# A nanobody on the strands of an SRPBCC protein

The surface covered by this nanobody was mostly a run of β-strands, bordered by loops and part of a helix, on an SRPBCC domain-containing protein from Rhodobacterales. It presented hydrophobic side chains among polar and charged ones. All structures and outcomes here were computed, so each verdict reflects a predicted interface and not a measured affinity.

Target sequence: MTDQITPDTIKSERFLAAPPERVFQAWADREQRLEWDVPGNDWVIAEFQQDFREDGIETSRFGPEGDPVAESFGRFLNIDPPHRIVSAGVMRSASTGEVTSATMMTLHLEAEGDGTRLTLIDQSVFLGKGETADMRRHGWEEILDKLTRYIEQEGDE

Starting nanobody: QVQLVESGGGLVQSGDSLRLSCTASGRSISFLSMGWYRQAPGKRRELVADIFRSGGTDYADSVKGRFTISRDNTKDTVYLQMNSLKPEDTAVYYCNAIDEERYEFYWGKGTQVTVSS

Predicted complex (target, then binder):
């Protein structure tokens, strides 16, 4: 198949034992993002820059230590603290420089009891350059599991 | 295209101040978000400070209150004022720029800062 373009929508949910303001701060604070915002156990964020405001940029370069594999470049479209972040951008292969996907990401945080119902919606098109929707879905599940542990570990202190 | 040249590094004593400069050519810095990273021996390169095109700033927790980033668009230059320097601040400091319209990243070649105790 030539020029295959694959749209997909990925929706993930988590309950976190912390109020929406705390969960929101984990996204909004650059140092906190470094603690959880990469899939896998042996991947790291090599470079991360965040202008956390509407129309601000957010960039990330990540992968195995010393060998980044992916670069994201995004822009915040809407920020409604502590409930919503909408961003859009691209993912690039760090080795080839090619754009592998384009994405609009929506984070929604709803108070539920003493905690938060987190909904993440990733609306993407995958451009047939090795990145797939299944890889993105798996990546988000790992990242959101890390976020949950990060938030709830601090709550146990 | 865009070239970044750092200056102002050197050897200083603990507690001293130092000011780094980064001058851009090939593009007005009014179109750029700019920042400083540093890399100490045996460590990963880490963010020190950003100043975004919007005017917003961000700092690593380890330098908050001691370092200040600023820009002078008329000179196409970004500054890092480093006060109360510690031996832990010893590193090569790299200027970085992001062209937000072209989605391009640029790096300087770095300037050495060494803080003796």
């Amino acid at each position: 198949m030539t020029d295959q373009i694959t749209p997909d929508t990925i929706k993930s949910e988590r309950f976190l034992a912390a109020p929406p303001e705390r969960v929101f701060q984990a996204w909004a604070d650059r140092e906190q993002r470094l603690e959880w915002d990469v899939p896998g156990n042996d991947w790291v964020i090599a470079e991360f820059q965040q202008d956390f405001r509407e129309d601000g940029i957010e960039t990330s370069r990540f992968g195995p230590e010393g060998d980044p594999v992916a670069e994201s470049f995004g822009r915040f479209l809407n920020i409604d603290p502590p409930h919503r972040i909408v961003s859009a951008g691209v993912m690039r292969s760090a080795s080839t420089g090619e754009v592998t996907s384009a994405t609009m990401m929506t984070l929604h945080l709803e108070a539920e009891g003493d905690g938060t119902r987190l909904t993440l919606i990733d609306q993407s098109v995958f451009l047939g350059k090795g990145e797939t929707a299944d890889m993105r879905r798996h990546g988000w599940e790992e990242i959101l599991d890390k976020l949950t542990r990060y938030i709830e570990q601090e709550g146990d202190e | 295209q865009v070239q970044l040249v750092e200056s102002g590094g050197g050897l200083v004593q603990s507690g001293d101040s130092l000011r780094l400069s980064c001058t851009a050519s090939g593009r007005s810095i009014s179109f750029l978000s700019m920042g400083w990273y540093r890399q100490a021996p045996g460590k990963r390169r880490e963010l020190v400070a950003d100043i975004f095109r919007s005017g917003g700033t961000d700092y690593a927790d380890s330098v908050k209150g001691r370092f200040t980033i600023s820009r002078d668009n008329t000179k196409d230059t970004v500054y890092l004022q480093m006060n109360s320097l510690k031996p832990e601040d010893t590193a090569v400091y790299y200027c970085n720029a992001i062209d937000e319209e072209r989605y391009e990243f640029y790096w300087g070649k770095g300037t050495q800062v060494t803080v003796s105790s």

Residues are numbered sequentially along each chain, without an antibody numbering scheme. At the start, the binder's third complementarity-determining region (CDR3) lay over target Ile57, Thr59, Phe73 and Val90, while its Glu100 formed a salt bridge with target Arg75. CDR2 set Phe52 against target Gln50, Asp51 and Ile57, and paired Asp58 with target Arg30. The framework also took part, notably around target Glu47.

Each mutant was made from the working design, meaning the best sequence up to that point, and was compared with it.

## Aromatic side chains and salt bridges in CDR2 and CDR3

The mutant p.Tyr103Gln + p.Phe105Ile was predicted to destabilize the complex. Binder Tyr103 had rested against target Phe73, Val90 and Arg92, whereas glutamine reached only Phe73. Binder position 105 shifted from target Thr59 to Phe73, and binder Tyr37 gained a hydrogen bond to the backbone of target Phe48. The smaller side chains probably covered the strands less well than the rings had, and the starting sequence remained the working design.

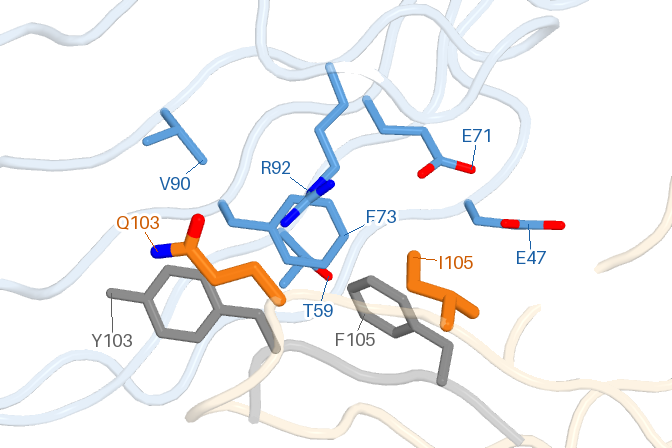
Binder p.Tyr103Gln + p.Phe105Ile, with old side chains in gray and new ones in orange, beside target residues in blue, including Thr59, Phe73, Val90 and Arg92. Only one of the repeated predictions is pictured each time, with dashes for its possible hydrogen bonds; the text follows the consensus of the predictions, so the two can differ.

For p.Asp58Lys + p.Glu100Thr, the predicted effect was strongly negative. The mutant could not be placed reliably on the target, so only the old contacts offered an explanation. Binder Asp58 had paired with target Arg30, and binder Glu100 with target Arg75. Both acids were now gone, and lysine would have faced an arginine of like charge. Either change could have contributed.

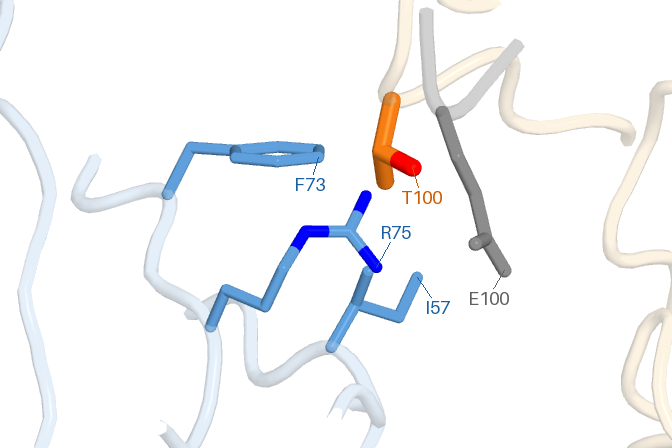
Binder p.Glu100Thr near target Ile57, Phe73 and Arg75, with the mutant superimposed on the working design's pose.

The combination p.Tyr103Ser + p.Phe105Ile was predicted to destabilize the complex greatly, and it gave no trustworthy binding geometry. It differed from the first mutant only in having serine instead of glutamine at binder position 103. A plausible reading was that the shorter serine preserved even less of tyrosine's contact with target Phe73, Val90 and Arg92.

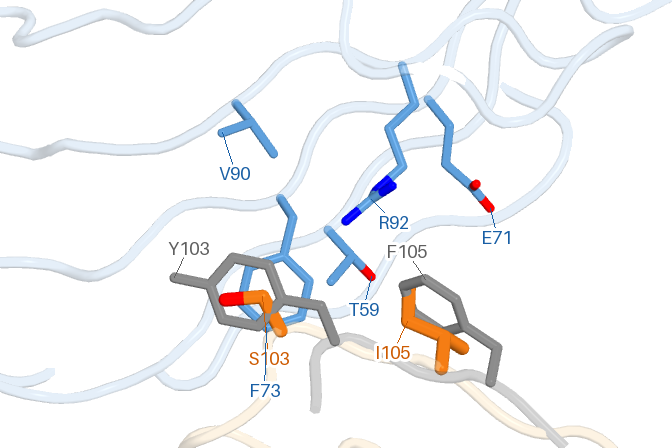
Binder p.Tyr103Ser + p.Phe105Ile with target Thr59, Glu71, Phe73, Val90 and Arg92.

A large negative predicted effect followed p.Phe52Leu + p.Tyr103Pro. The binder's placement became uncertain, leaving the new contacts unknown. Leucine lacked the flat face that binder Phe52 had offered to target Gln50, Asp51 and Ile57. Proline removed the aromatic ring over target Phe73 and, because it restricts the backbone, may also have reshaped CDR3.

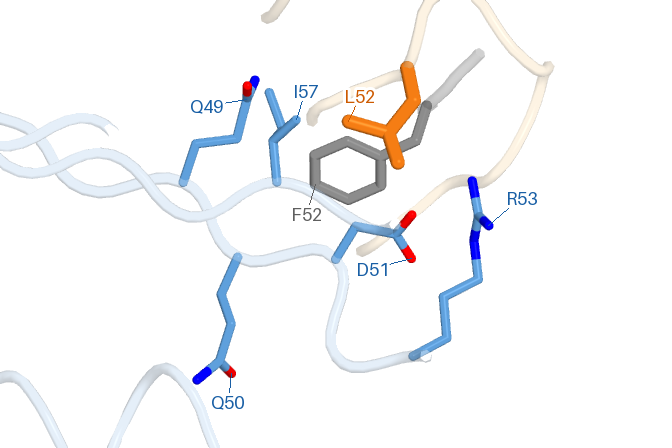
Binder p.Phe52Leu among target Gln49, Gln50, Asp51, Arg53 and Ile57.

On its own, p.Glu100Ile was predicted to destabilize the complex. Binder Glu100 had touched target Ile57 while pairing with target Arg75. The mutant was modelled in a different pose, with Ile100 against target Pro39, His138 and Glu142. This suggested that the acid helped fix the binder's position, a job that a purely hydrophobic side chain could not take over.

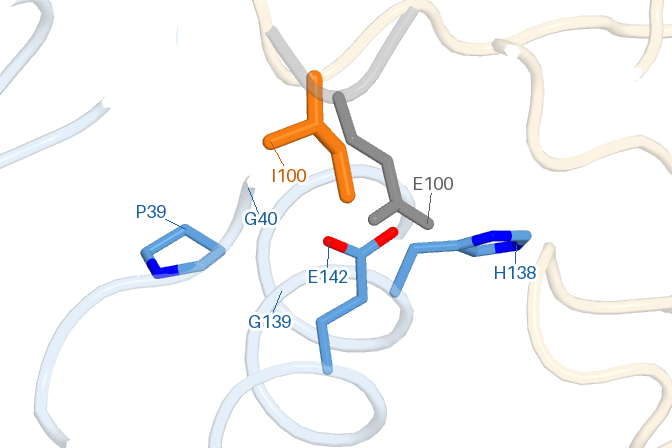
Binder p.Glu100Ile near target Pro39, His138 and Glu142, with the earlier binder superimposed on the mutant's pose.

With p.Phe52Ile + p.Tyr103Ile, the predicted effect was strongly negative. No dependable model of the complex emerged. Both binder positions carried hydrophobic side chains, but branched ones had replaced the rings that lay against target Ile57 and Phe73, respectively. Hydrophobicity alone was apparently insufficient at one or both sites.

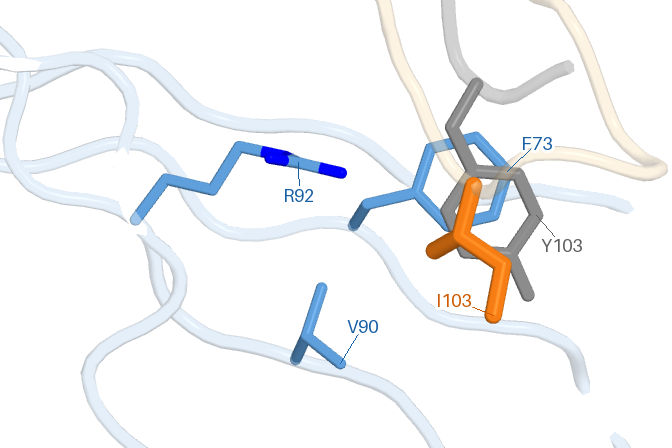
Binder p.Tyr103Ile beside target Phe73, Val90 and Arg92.

The mutant p.Tyr103Phe + p.Phe105Trp was predicted to stabilize the complex, and it became the working design. Binder Phe103 kept a ring against target Phe73 and Val90 and made a backbone hydrogen bond with target Arg92, so the tyrosine hydroxyl seemed dispensable. Binder Trp105 retained the contact with target Thr59, extended to Ser60 and Glu71, and formed a hydrogen bond with Gln49.

Elsewhere, binder Tyr37 gained a hydrogen bond to the backbone of target Phe48, while binder Ser54 lost its bond to target Arg53. Tryptophan's broad ring and NH donor plausibly suited this partly polar surface, although neither mutation was tested alone.

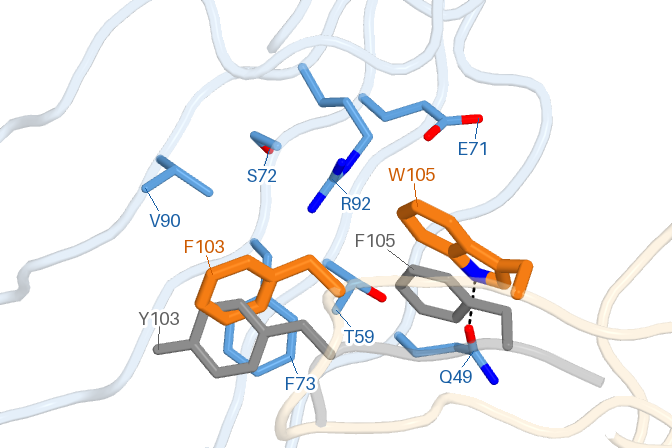
Binder p.Tyr103Phe + p.Phe105Trp with target Gln49, Thr59, Glu71, Phe73, Val90 and Arg92.

## The surface around target Glu47, Gln49 and Asp51

The pair p.Phe52Leu + p.Ile98Phe was predicted to destabilize the complex severely, and the mutant's position on the target was unresolved. In the working design, binder Phe52 and Ile98 both touched target Gln49 and Ile57. Removing a ring at one position was evidently not offset by adding a ring at the other. Lost contact at 52 and crowding at 98 were both possible causes.

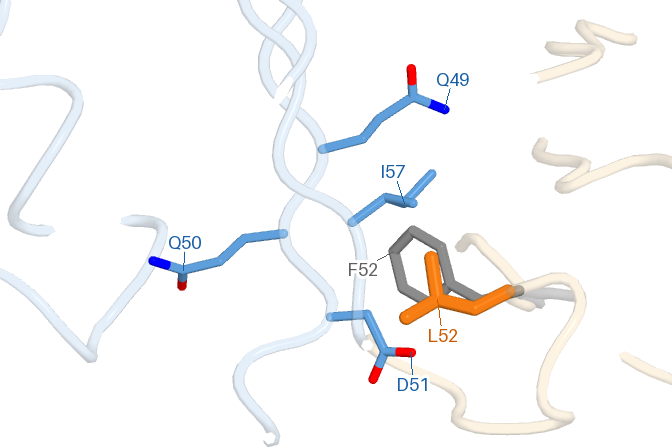
Binder p.Phe52Leu near target Gln49, Gln50, Asp51 and Ile57, with the mutant overlaid on the working design's pose.

For p.Asp50Tyr + p.Gly56Asn, the predicted effect was positive, and both mutations were carried forward. Binder Tyr50 stayed against target Gln49 without the hydrogen bond that aspartate had made, and binder Tyr37 now bonded to that glutamine. Binder Gly56 had only grazed target Arg53, whereas Asn56 formed a hydrogen bond with target Asp51. Binder Trp105 lost touch with target Ser60.

Adding an amide donor and removing a negative charge could each have suited this acidic strand, but their contributions could not be separated.

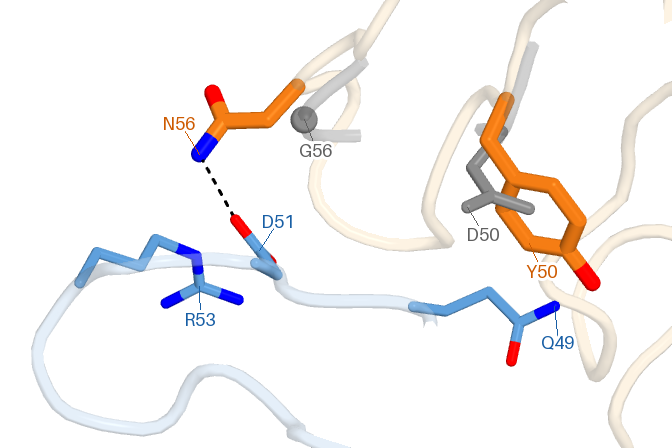
Binder p.Asp50Tyr + p.Gly56Asn beside target Gln49, Asp51 and Arg53.

The mutant p.Asn96Gly + p.Glu100Gly had a strongly negative predicted effect and no reliable placement. Binder Asn96 had made only marginal contact with target Gln49, but Glu100 had engaged target Ile57 and Arg75. Losing that acid was a likely contributor, in line with the other substitutions at position 100. The glycines may also have made CDR3 too flexible.

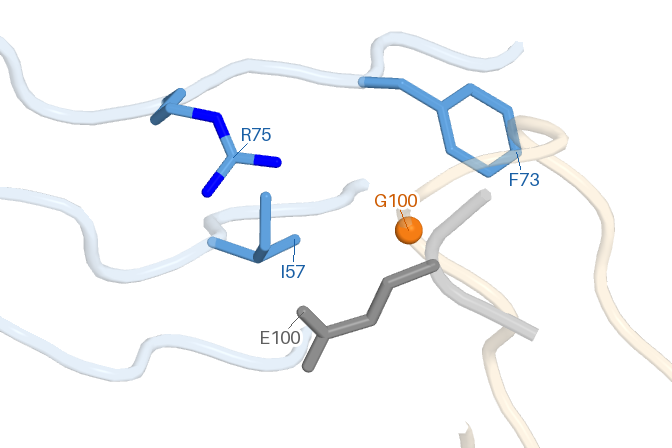
Binder p.Glu100Gly with target Ile57, Phe73 and Arg75.

By itself, p.Asn96Asp was predicted to stabilize the complex, and it joined the working design. Its own contacts did not explain the gain: an asparagine that skimmed target Gln49 became an acid close to target Glu47, which would ordinarily be repulsive.

The benefit may have come from adjustments elsewhere. Binder Arg45 came against target Glu47, binder Arg102 gained a backbone hydrogen bond with target Arg92, and binder Phe103 reached target Gly74. In exchange, binder Asp61 lost its packing and backbone hydrogen bond with target Glu31, and binder Ile98 lost contact with target Gln49.

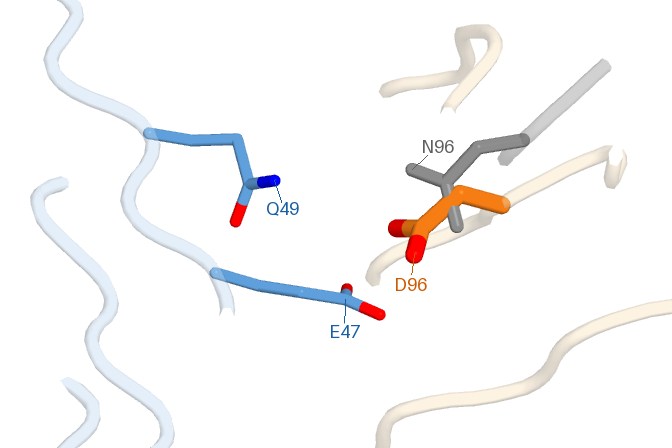
Binder p.Asn96Asp near target Glu47 and Gln49.

## The CDR3 rings over target Thr59 and Phe73

With p.Phe103Tyr + p.Trp105Phe, which restored the original rings, the predicted effect was negative. Binder Tyr103 kept most of phenylalanine's contacts, missing only target Gly74. Binder Trp105 had by now spread across target Glu47, Gln49, Thr59, Ser60, Arg61, Glu71 and Phe73, with a hydrogen bond to Glu47. Phenylalanine reached neither Glu47 nor Gln49.

Binder Arg45 also left target Glu47, and binder Glu100 lost a backbone hydrogen bond with target Arg75, although binder Ile98 regained target Gln49. The contacts pointed to tryptophan's reach and donor group, but the two positions had again changed together.

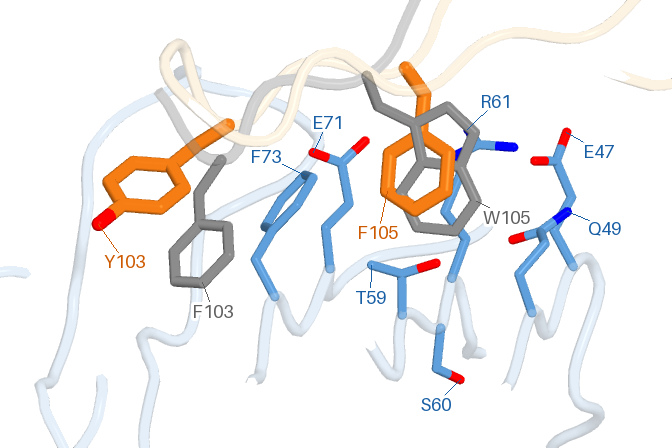
Binder p.Phe103Tyr + p.Trp105Phe with target Glu47, Gln49, Thr59, Arg61, Glu71 and Phe73.

## CDR2 between target Gln49 and Arg30

The combination p.Tyr50Arg + p.Tyr59Glu was predicted to destabilize the complex. Contacts at the mutated sites explained little, since binder Arg50 still lay against target Gln49 and binder position 59 still only brushed target Arg30. Elsewhere, binder Arg45 lost target Glu47 and binder Phe52 lost target Ile57. These losses may have outweighed a new contact between binder Ile98 and target Phe73 and the separation of binder Asp96 from target Glu47.

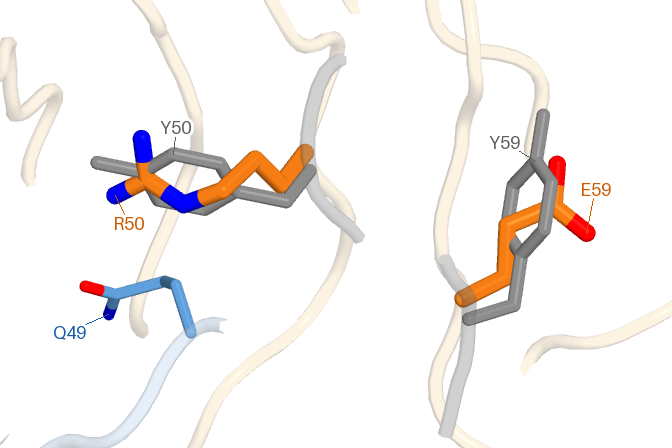
Binder p.Tyr50Arg + p.Tyr59Glu, shown with target Gln49.

For p.Tyr50Asp + p.Asp58Arg, the predicted effect was negative and large. Binder Asp50 recovered its hydrogen bond to target Gln49, but at binder position 58 the salt bridge with target Arg30 gave way to neighbouring positive charges. Binder Glu100 also lost its salt bridge with target Arg75, and binder Arg45 approached the like-charged target Arg61.

New contacts from binder Asp96 and Ile98 to target Gln49 did not compensate. Poorer charge matching was a reasonable explanation, consistent with the earlier mutant carrying lysine at 58, though neither charge reversal was tested alone.

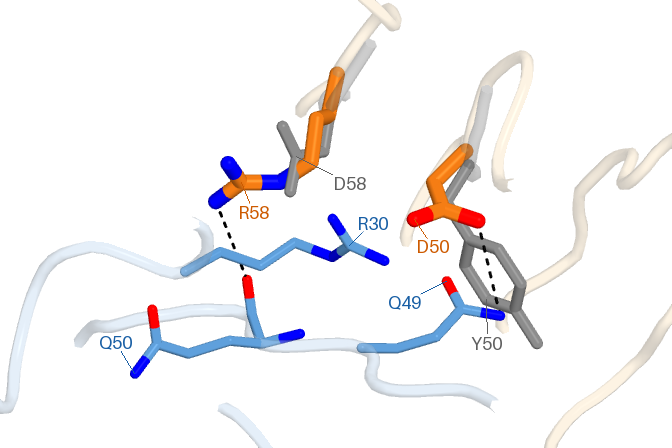
Binder p.Tyr50Asp + p.Asp58Arg beside target Arg30, Gln49 and Gln50.

## CDR1 and CDR3 around target Ile57

The mutant p.Ser33Tyr + p.Tyr59Pro was predicted to destabilize the complex substantially. Binder Tyr33 settled against target Ile57, which serine had scarcely reached, while binder Ile98 exchanged Ile57 for target Phe73. Binder Glu100 lost its backbone hydrogen bond with target Arg75, and binder Phe103 lost target Gly74. Binder Pro59, like the tyrosine before it, hardly met target Arg30. The new ring may have displaced CDR3, or proline may have strained the CDR2 backbone.

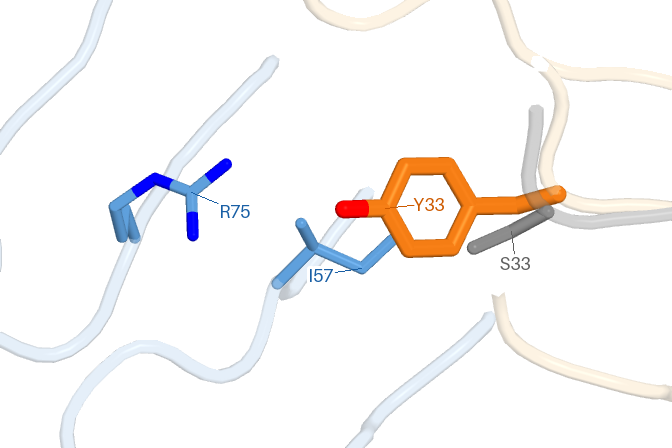
Binder p.Ser33Tyr near target Ile57 and Arg75.

The pair p.Ile98Tyr + p.Trp105Thr had a strongly negative predicted effect, and the resulting model was too uncertain to reveal new contacts. Binder Ile98 had fitted against target Ile57 and Thr59, where tyrosine may have been too bulky. Threonine was probably too small to replace binder Trp105 across the surface from target Glu47 to Phe73.

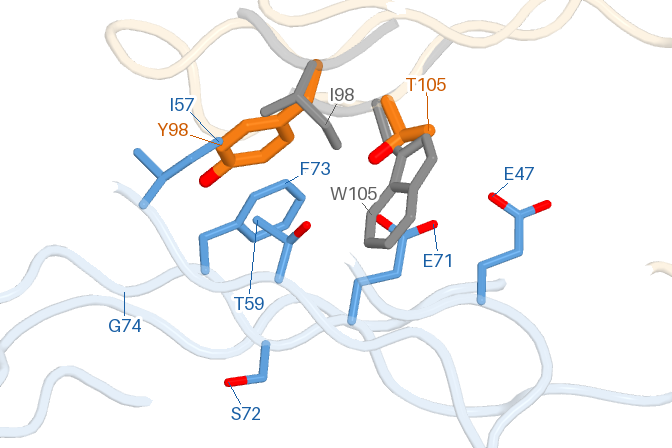
Binder p.Ile98Tyr + p.Trp105Thr near target Glu47, Ile57, Thr59, Glu71 and Phe73, with the mutant superimposed on the working design's pose.

## The interface as a whole

The best design overall carried p.Asp50Tyr + p.Gly56Asn + p.Asn96Asp + p.Tyr103Phe + p.Phe105Trp. Relative to the starting nanobody, the predicted effect was strongly positive, and the interface was modelled with confidence.

Final nanobody: QVQLVESGGGLVQSGDSLRLSCTASGRSISFLSMGWYRQAPGKRRELVAYIFRSGNTDYADSVKGRFTISRDNTKDTVYLQMNSLKPEDTAVYYCDAIDEERFEWYWGKGTQVTVSS

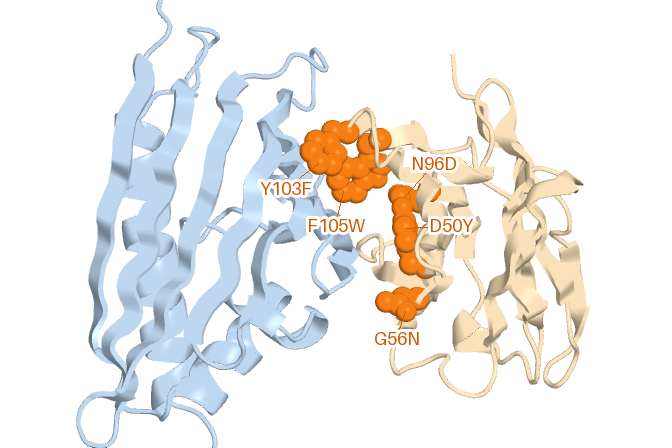
The whole final complex, with the target in pale blue, the binder in pale orange and side chains that differ from the start as orange spheres.

The predictions favored aromatic side chains across the target's strands: binder Phe52 near target Gln50 and Ile57, Phe103 over target Phe73 and Val90, and Trp105 spanning target Glu47, Thr59 and Glu71. They also favored keeping acids opposite the target's arginines, with binder Glu100 facing Arg75 and Asp58 facing Arg30. Of these, Glu100 had the support of a single mutation. Binder Tyr50 and Asn56 were favored as a pair along target Gln49 and Asp51, and binder Asp96 was favored by itself, probably through indirect effects.

Disfavored designs removed the aromatic rings at binder positions 52, 103 or 105, removed the acid at 100, or reversed the charge at 58. Others put rings at 33 or 98, arginine at 50, or glutamate or proline at 59, or introduced glycine or proline into CDR3. Most of these warnings came from double mutants and were correspondingly less certain for any one position. Overall, the predictions favored broad rings on the strands, a compact hydrophobic residue such as binder Ile98 beside target Ile57, and negative charges facing target Arg30 and Arg75.